The binder covers a patch of the target that runs from the N-terminus and first helix across to cysteine-bearing loops and a later helix, mixing nonpolar side chains with charged ones. The target is a SUF system NifU family Fe-S cluster assembly protein from the DPANN group, possibly just one domain of it, and the binder is a 67-residue helical miniprotein. All structures and binding effects here are computed, and none is measured.

Target sequence: MNIYTEIILDLYKNPKNKGVLENPTHESGRNNPLCGDEIKIQLIIEENKIKDVKFLGQGCAISQASASLLTDKIKNMNVEEVKSLNKENVLDLLHIPISPGRLKCALLSLDTLKEALK

Starting binder: NRAERAVREIISLMAEIFENRRDPKRIEELADRVIEIIKENAEGHEEMFLEMFFKLDDMLRFIARNQ

In the starting model, the binder's second helix lies along the target's first, and the loop that follows passes target Met1. The third helix supplies most of the interface, reaching from target Asn2 across Ile62 and Arg102 to Cys35. Each step makes mutations in the baseline, the best binder so far, and is compared with it.

## Step 1: positions 55 and 57

What do K55N and D57E, both in the third helix, do to the starting binder?

Result: Predicted binding is greatly reduced, so both are discarded. In the baseline, binder Lys55 sits near the like charge of target Arg102, while binder Asp57 rests against target Cys60 and Ala61 and hydrogen-bonds to the Ala61 backbone. The mutant cannot be placed reliably on the target. Glutamate may be too long for that close fit, though asparagine, a poor helix former, could also contribute.

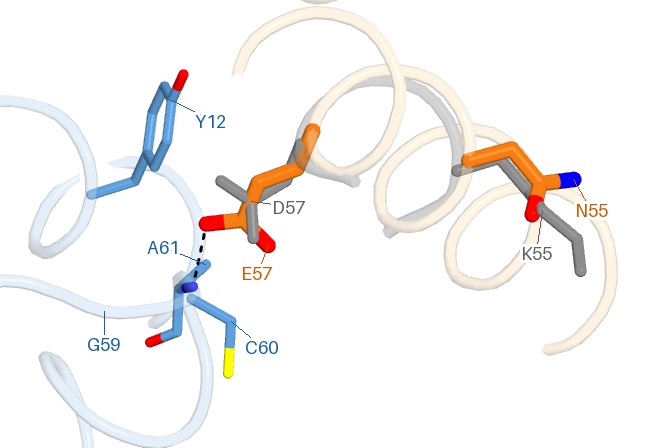
D57E and K55N near target Tyr12, Cys60 and Ala61, with old side chains gray, new ones orange and target residues blue. Throughout, dashed lines are the polar contacts of just the one model drawn; the text follows the consensus of the predictions, so the two can differ.

## Step 2: positions 47, 55 and 60

How does the third helix respond to E47P, K55H and L60V?

Result: Predicted binding is essentially unchanged, and the baseline stays. Binder Glu47 and Leu60 only graze target Pro97 and Tyr12, and none of the replacements keeps a lasting contact. Histidine removes the like-charge pairing with target Arg102. Elsewhere, binder Glu28 gains a salt bridge to target Lys13 and binder Asp57 meets Tyr12, while binder Arg61 loses its hydrogen bond to the target Cys35 backbone. These shifts may cancel.

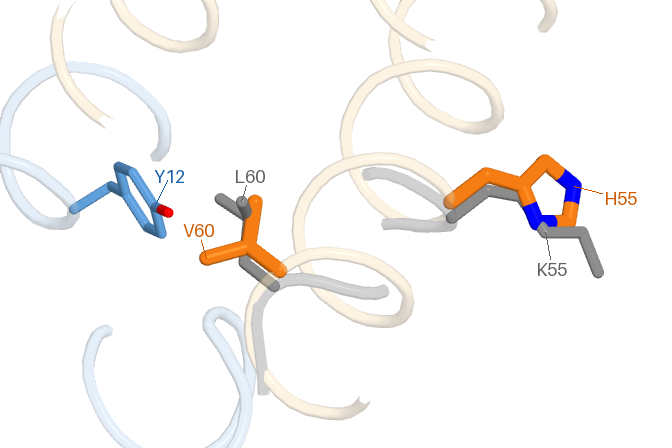
K55H and L60V beside target Tyr12.

## Step 3: positions 42 and 61

What follows from A42G in the loop and R61W late in the third helix?

Result: The pair is expected to reduce affinity and is dropped. Glycine gives up most of binder Ala42's contact with target Met1. Tryptophan keeps binder Arg61's hydrogen bond to the target Cys35 backbone and lies against Gly36, Gln58 and Gly59, but it leaves Cys60 and offers Asp37 a hydrogen bond in place of a salt bridge. The missing charge is a plausible cause, as is a looser loop.

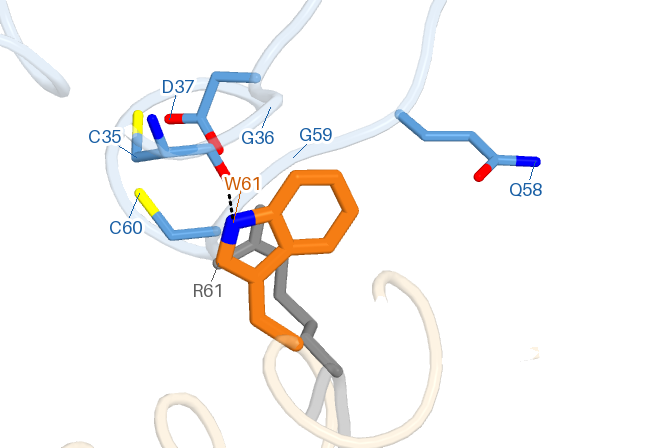
R61W among target Cys35, Asp37, Gly59 and Cys60.

## Step 4: positions 11 and 43

What is the effect of I11L in the first helix with E43D in the loop?

Result: Predicted binding is about the same, and neither is kept. Binder position 11 stays clear of the target. Binder Glu43 only brushes target Met1, whereas the shorter aspartate hydrogen-bonds to its backbone. Meanwhile, binder Arg61 loses its bond to the target Cys35 backbone, which may offset any gain.

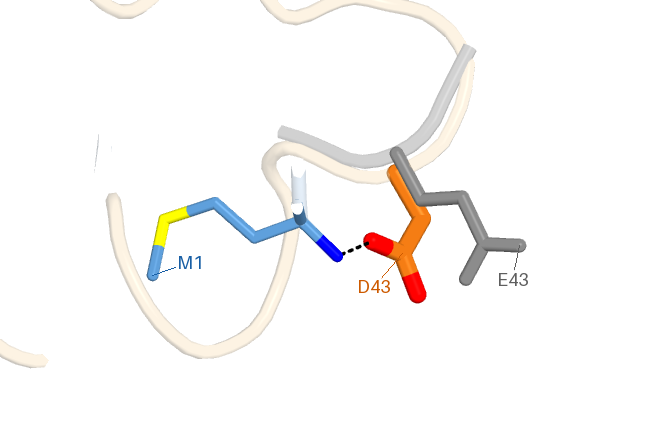
E43D next to target Met1.

## Step 5: positions 46 and 56

How does the binder fare with E46D and L56M in the third helix?

Result: Predicted binding is improved, and both join the baseline. Binder Asp46 keeps glutamate's contact with target Met1 and its hydrogen bonds to Asn2, and adds a bond to Thr5. Binder Leu50 and Phe54 now reach target Ile8, and Phe54 also meets Ala61. A shorter acid may let the helix settle closer. Binder Met56 makes no lasting target contact, but an indirect contribution cannot be excluded.

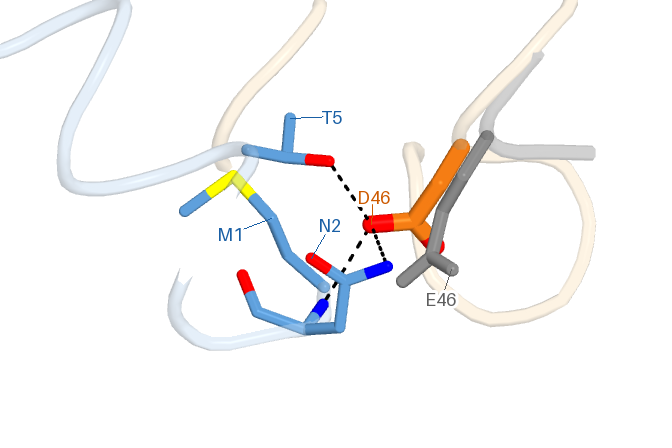
E46D with target Met1, Asn2 and Thr5.

## Step 6: positions 51 and 53

What happens when the third helix takes E51Q and F53L?

Result: Predicted binding is reduced, so the baseline stands. Neutral glutamine loses binder Glu51's salt bridge to target Arg102. Leucine still touches target Leu9 and Tyr12 but falls short of Ala61, which the Phe53 ring reaches. Binder Lys39 also leaves target Met1. A new hydrogen bond from binder Asp57 to target Tyr12, and relief of the repulsion between binder Lys55 and Arg102, apparently do not compensate.

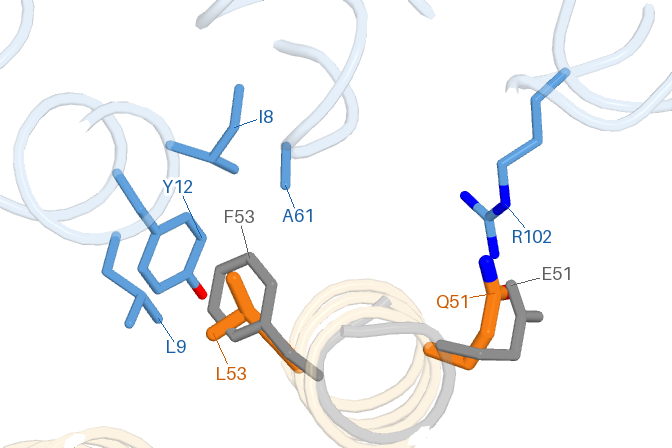
F53L and E51Q near target Leu9, Tyr12, Ala61 and Arg102.

## Step 7: positions 28, 42 and 46

What comes of combining E28D in the second helix with A42M and D46L?

Result: These mutations are expected to reduce affinity sharply, and none is retained. Binder Asp28 gains a salt bridge to target Lys13, and binder Met42 trades alanine's contact with target Met1 for Thr5 and Glu6. Binder Leu46 lies against target Asn2 and Thr5, but its side chain cannot make aspartate's hydrogen bonds. Binder Leu50 and Phe54 lose target Ile8, and binder Lys39 loses Met1. Loss of the polar anchor at 46 is a likely cause, though it is not isolated.

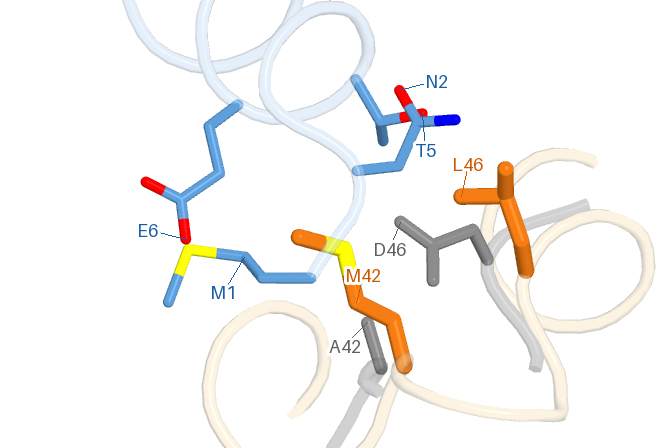
D46L and A42M beside target Met1, Asn2, Thr5 and Glu6.

## Step 8: positions 43 and 61

How do E43G and R61K compare with the baseline?

Result: A large drop in predicted binding rules the pair out. Binder Gly43, like glutamate, only skims target Met1. Binder Lys61 preserves the salt bridge to target Asp37 and the contacts with Gly59 and Cys60, but not the bond to the Cys35 backbone. That bond also disappears harmlessly in steps 2 and 4, so it is an incomplete explanation. Binder Asp46 loses its bond to target Thr5 and binder Leu50 leaves Ile8, perhaps because glycine loosens the nearby loop.

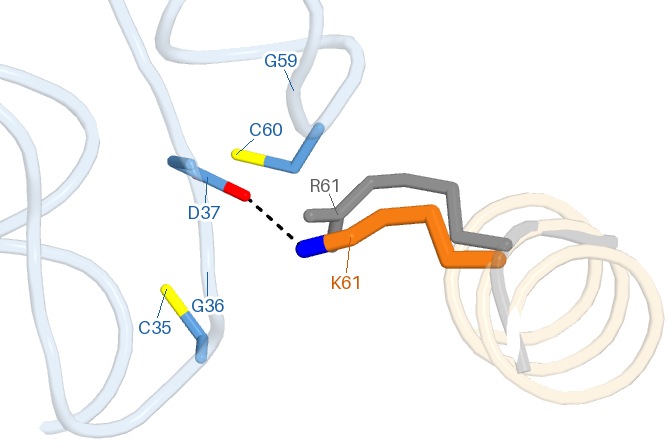
R61K near target Cys35, Asp37, Gly59 and Cys60.

## Step 9: positions 7 and 43

What does V7A in the first helix do alongside E43D?

Result: The predicted affinity hardly moves, and the baseline is retained. Binder position 7 has no lasting target contact as valine or alanine. Binder Asp43 again bonds to the target Met1 backbone, this time with no loss elsewhere, which suggests that this probably exposed bond is worth little.

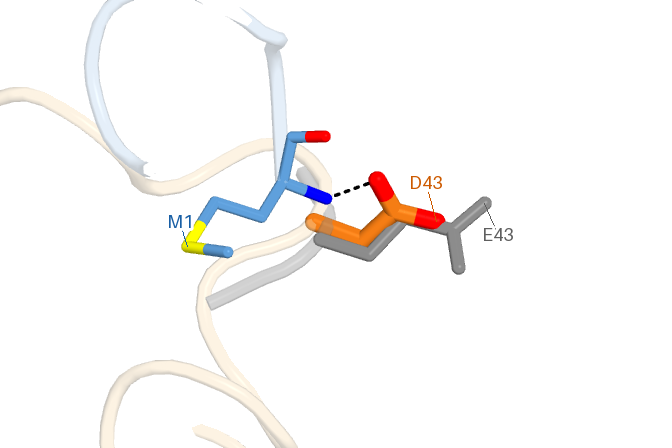
E43D beside target Met1.

## Step 10: positions 46, 54 and 61

What is the outcome of D46V, F54Y and R61K together?

Result: Predicted binding is severely reduced, and all are discarded. No dependable complex emerges, so only the old contacts offer clues. Valine cannot reproduce binder Asp46's hydrogen bonds to target Asn2 and Thr5. Tyrosine adds a hydroxyl where binder Phe54 nestles among target Ile8, Ala61, Ile62, Ile96 and Arg102, a largely nonpolar site. Lysine lacks binder Arg61's broad hydrogen-bonding tip. Any of these could be responsible.

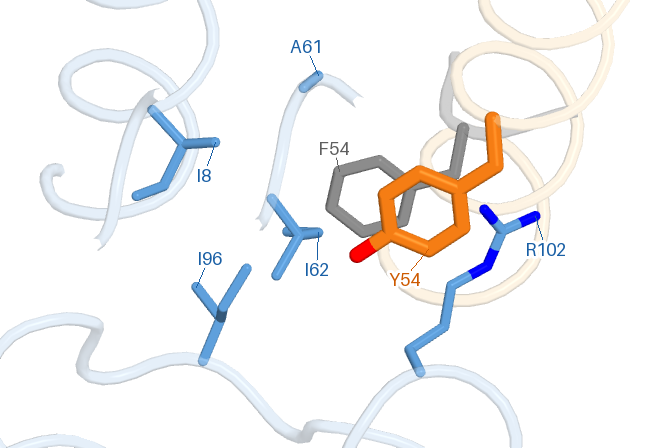
F54Y among target Ile8, Ala61, Ile62, Ile96 and Arg102.

## Step 11: positions 31 and 47

What do A31V in the second helix and E47D in the third bring?

Result: The pair is expected to enhance affinity and is carried forward. Binder Val31 reaches the ring of target Tyr12, which alanine is too small to touch consistently. Binder Asp47 sits against target Pro97, where glutamate only grazes it, and binder Arg65 settles against target Cys35. Snugger packing around the rim probably helps, but the credit cannot be divided.

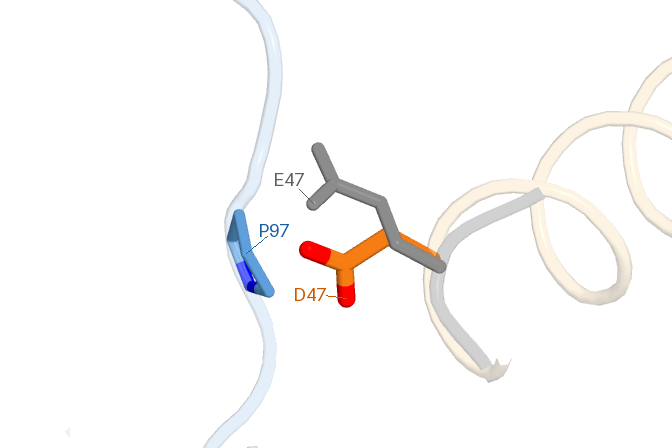
E47D against target Pro97.

## Step 12: positions 7 and 43

How do V7A and E43D behave in this baseline?

Result: Predicted binding is again effectively unchanged, so neither is adopted. Binder Ala7 remains away from the target, and binder Asp43 forms its bond to the target Met1 backbone. Binder Arg65 loses both its packing and its hydrogen bond at target Cys35, suggesting that these contacts are not essential.

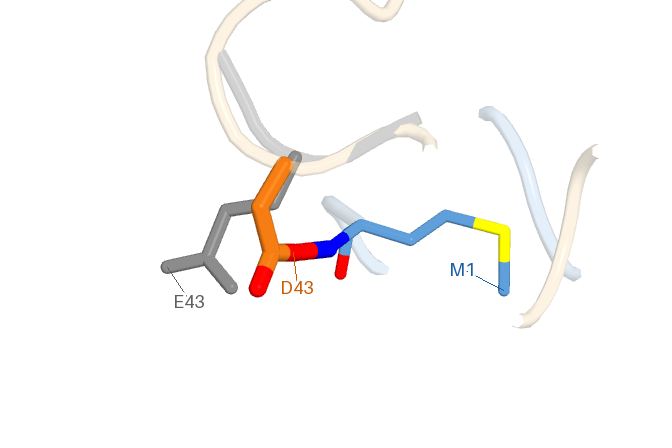
E43D at target Met1.

## Step 13: positions 51 and 53

What happens with E51W and F53M?

Result: The mutations are expected to reduce affinity greatly and are set aside. The model finds no trustworthy binding arrangement. Bulky, neutral tryptophan cannot form binder Glu51's salt bridge to target Arg102, and flexible methionine may fill the space between target Leu9, Tyr12 and Ala61 less well than the flat ring of binder Phe53.

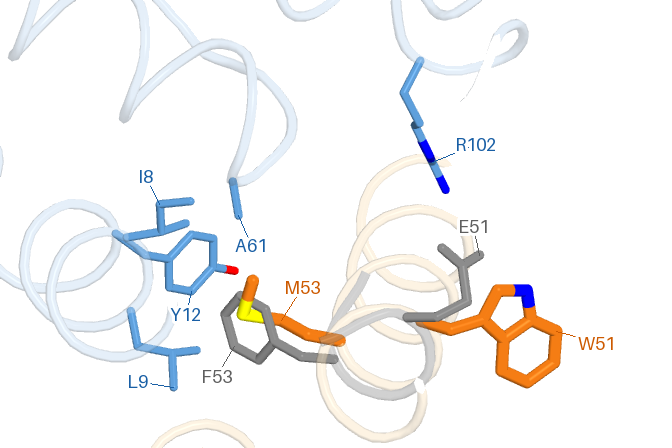
F53M and E51W near target Leu9, Tyr12, Ala61 and Arg102.

## Step 14: positions 51 and 53

And what happens with E51H and F53Y?

Result: Predicted binding falls steeply, leaving the baseline in place. The binder's position on the target is again uncertain. Histidine offers target Arg102 no negative charge, and tyrosine keeps the ring but brings a hydroxyl that may not fit near target Leu9 and Ala61. Binder positions 51 and 53 change together in steps 6, 13 and 14, so the acid, the phenylalanine or both may matter.

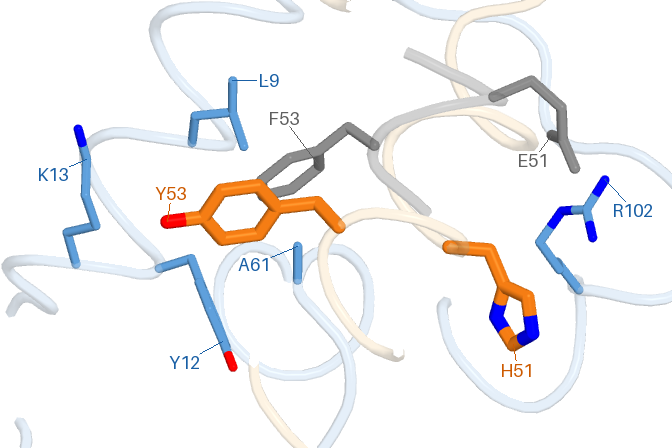
F53Y and E51H near target Leu9, Tyr12, Ala61 and Arg102.

## Step 15: positions 16, 43 and 60

What results from E16Q in the first helix, combined with E43D and L60V?

Result: Predicted binding is improved, and all three enter the baseline. Binder position 16 stays off the target, binder Asp43 bonds to the target Met1 backbone, and binder Val60 gives up leucine's faint touch on target Tyr12. Binder Arg65 stops packing against target Cys35. These contacts do not explain the gain, especially as E43D and L60V each appear earlier in combinations with no net effect.

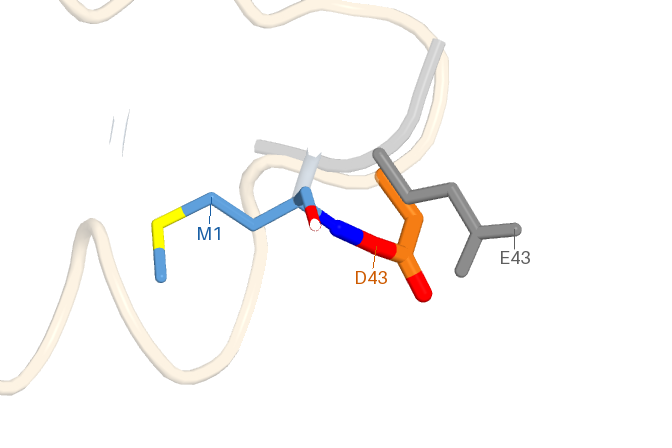
E43D alongside target Met1.

## Step 16: positions 29 and 59

How do E29R in the second helix and M59L in the third affect the design?

Result: There is no appreciable change in predicted binding, and the baseline stays. Neither binder position touches the target consistently, before or after, which probably explains why even a charge reversal is tolerated.

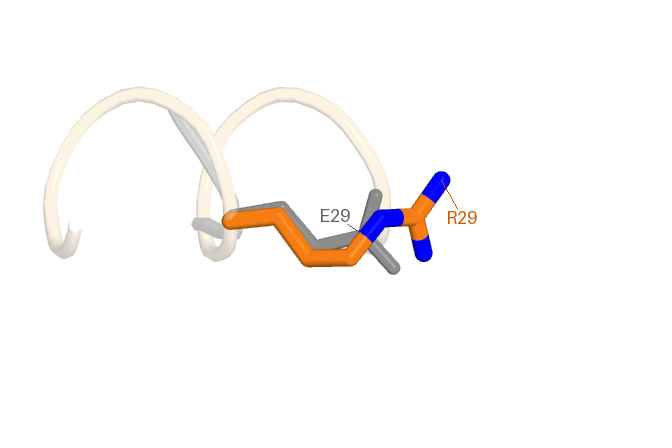
E29R, with no target residue close enough to be drawn.

## Step 17: positions 35 and 39

What do I35L and K39E do in the second helix?

Result: Predicted binding is reduced, and both are left out. Binder Leu35 covers target Tyr12 and Lys13 as isoleucine does. Binder Glu39 still touches target Met1 but loses lysine's packing on Leu9 and its salt bridge to Asp10. Placing an acid near that acidic target residue is the likelier cause, though the mutations are not tested separately.

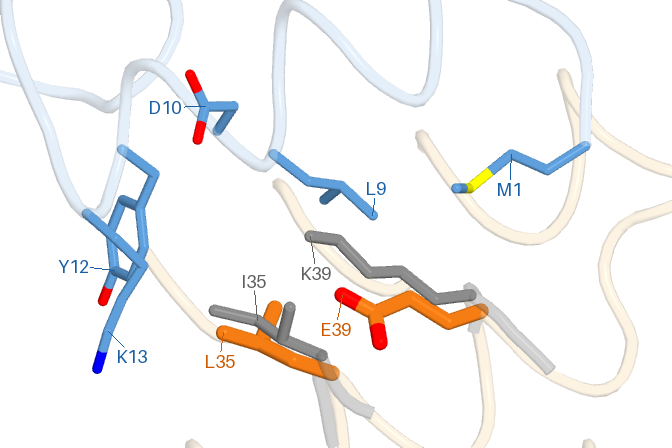
I35L and K39E along target Met1, Leu9, Asp10, Tyr12 and Lys13.

## What the target wants

The best design is the baseline from step 15, carrying E16Q, A31V, E43D, E46D, E47D, L56M and L60V. Its interface is modelled with confidence, and its predicted binding is greatly improved over the start.

Final binder: NRAERAVREIISLMAQIFENRRDPKRIEELVDRVIEIIKENADGHDDMFLEMFFKMDDMVRFIARNQ

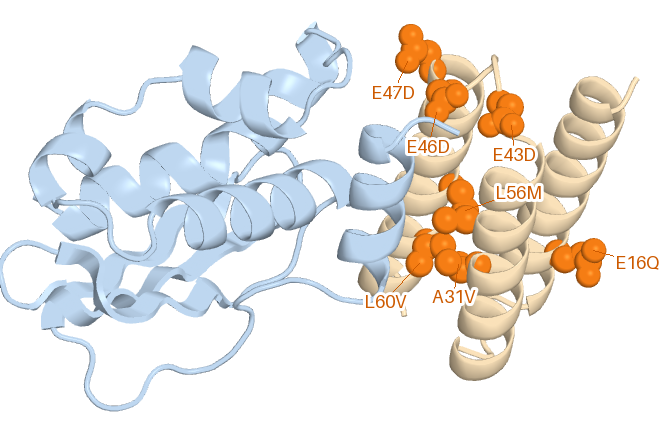
The whole final complex, with the target pale blue, the binder pale orange and side chains that differ from the start as orange spheres.

The predictions favor a nonpolar center, with binder Leu50, Phe53 and Phe54 covering target Ile8, Leu9, Tyr12, Ala61, Ile62 and Ile96, and binder Val31 and Ile35 flanking Tyr12. Short acids suit binder position 46 at target Asn2 and Thr5, position 47 at Pro97, and position 57 at the Ala61 backbone. Complementary charges surround the center: binder Asp32 faces target Lys13, binder Lys39 faces Asp10, binder Glu51 and Asp58 face Arg102, and binder Arg61 faces Asp37.

Because the mutations come in groups, the cautions are inferences. The predictions favor keeping both phenylalanines and Arg61, and avoiding a nonpolar residue at binder position 46, a longer acid at 57, an acid at 39, loss of the acid at 51, and glycine at 42 or 43. Binder positions away from the interface, such as 7, 11, 29 and 59, appear to tolerate the changes tried.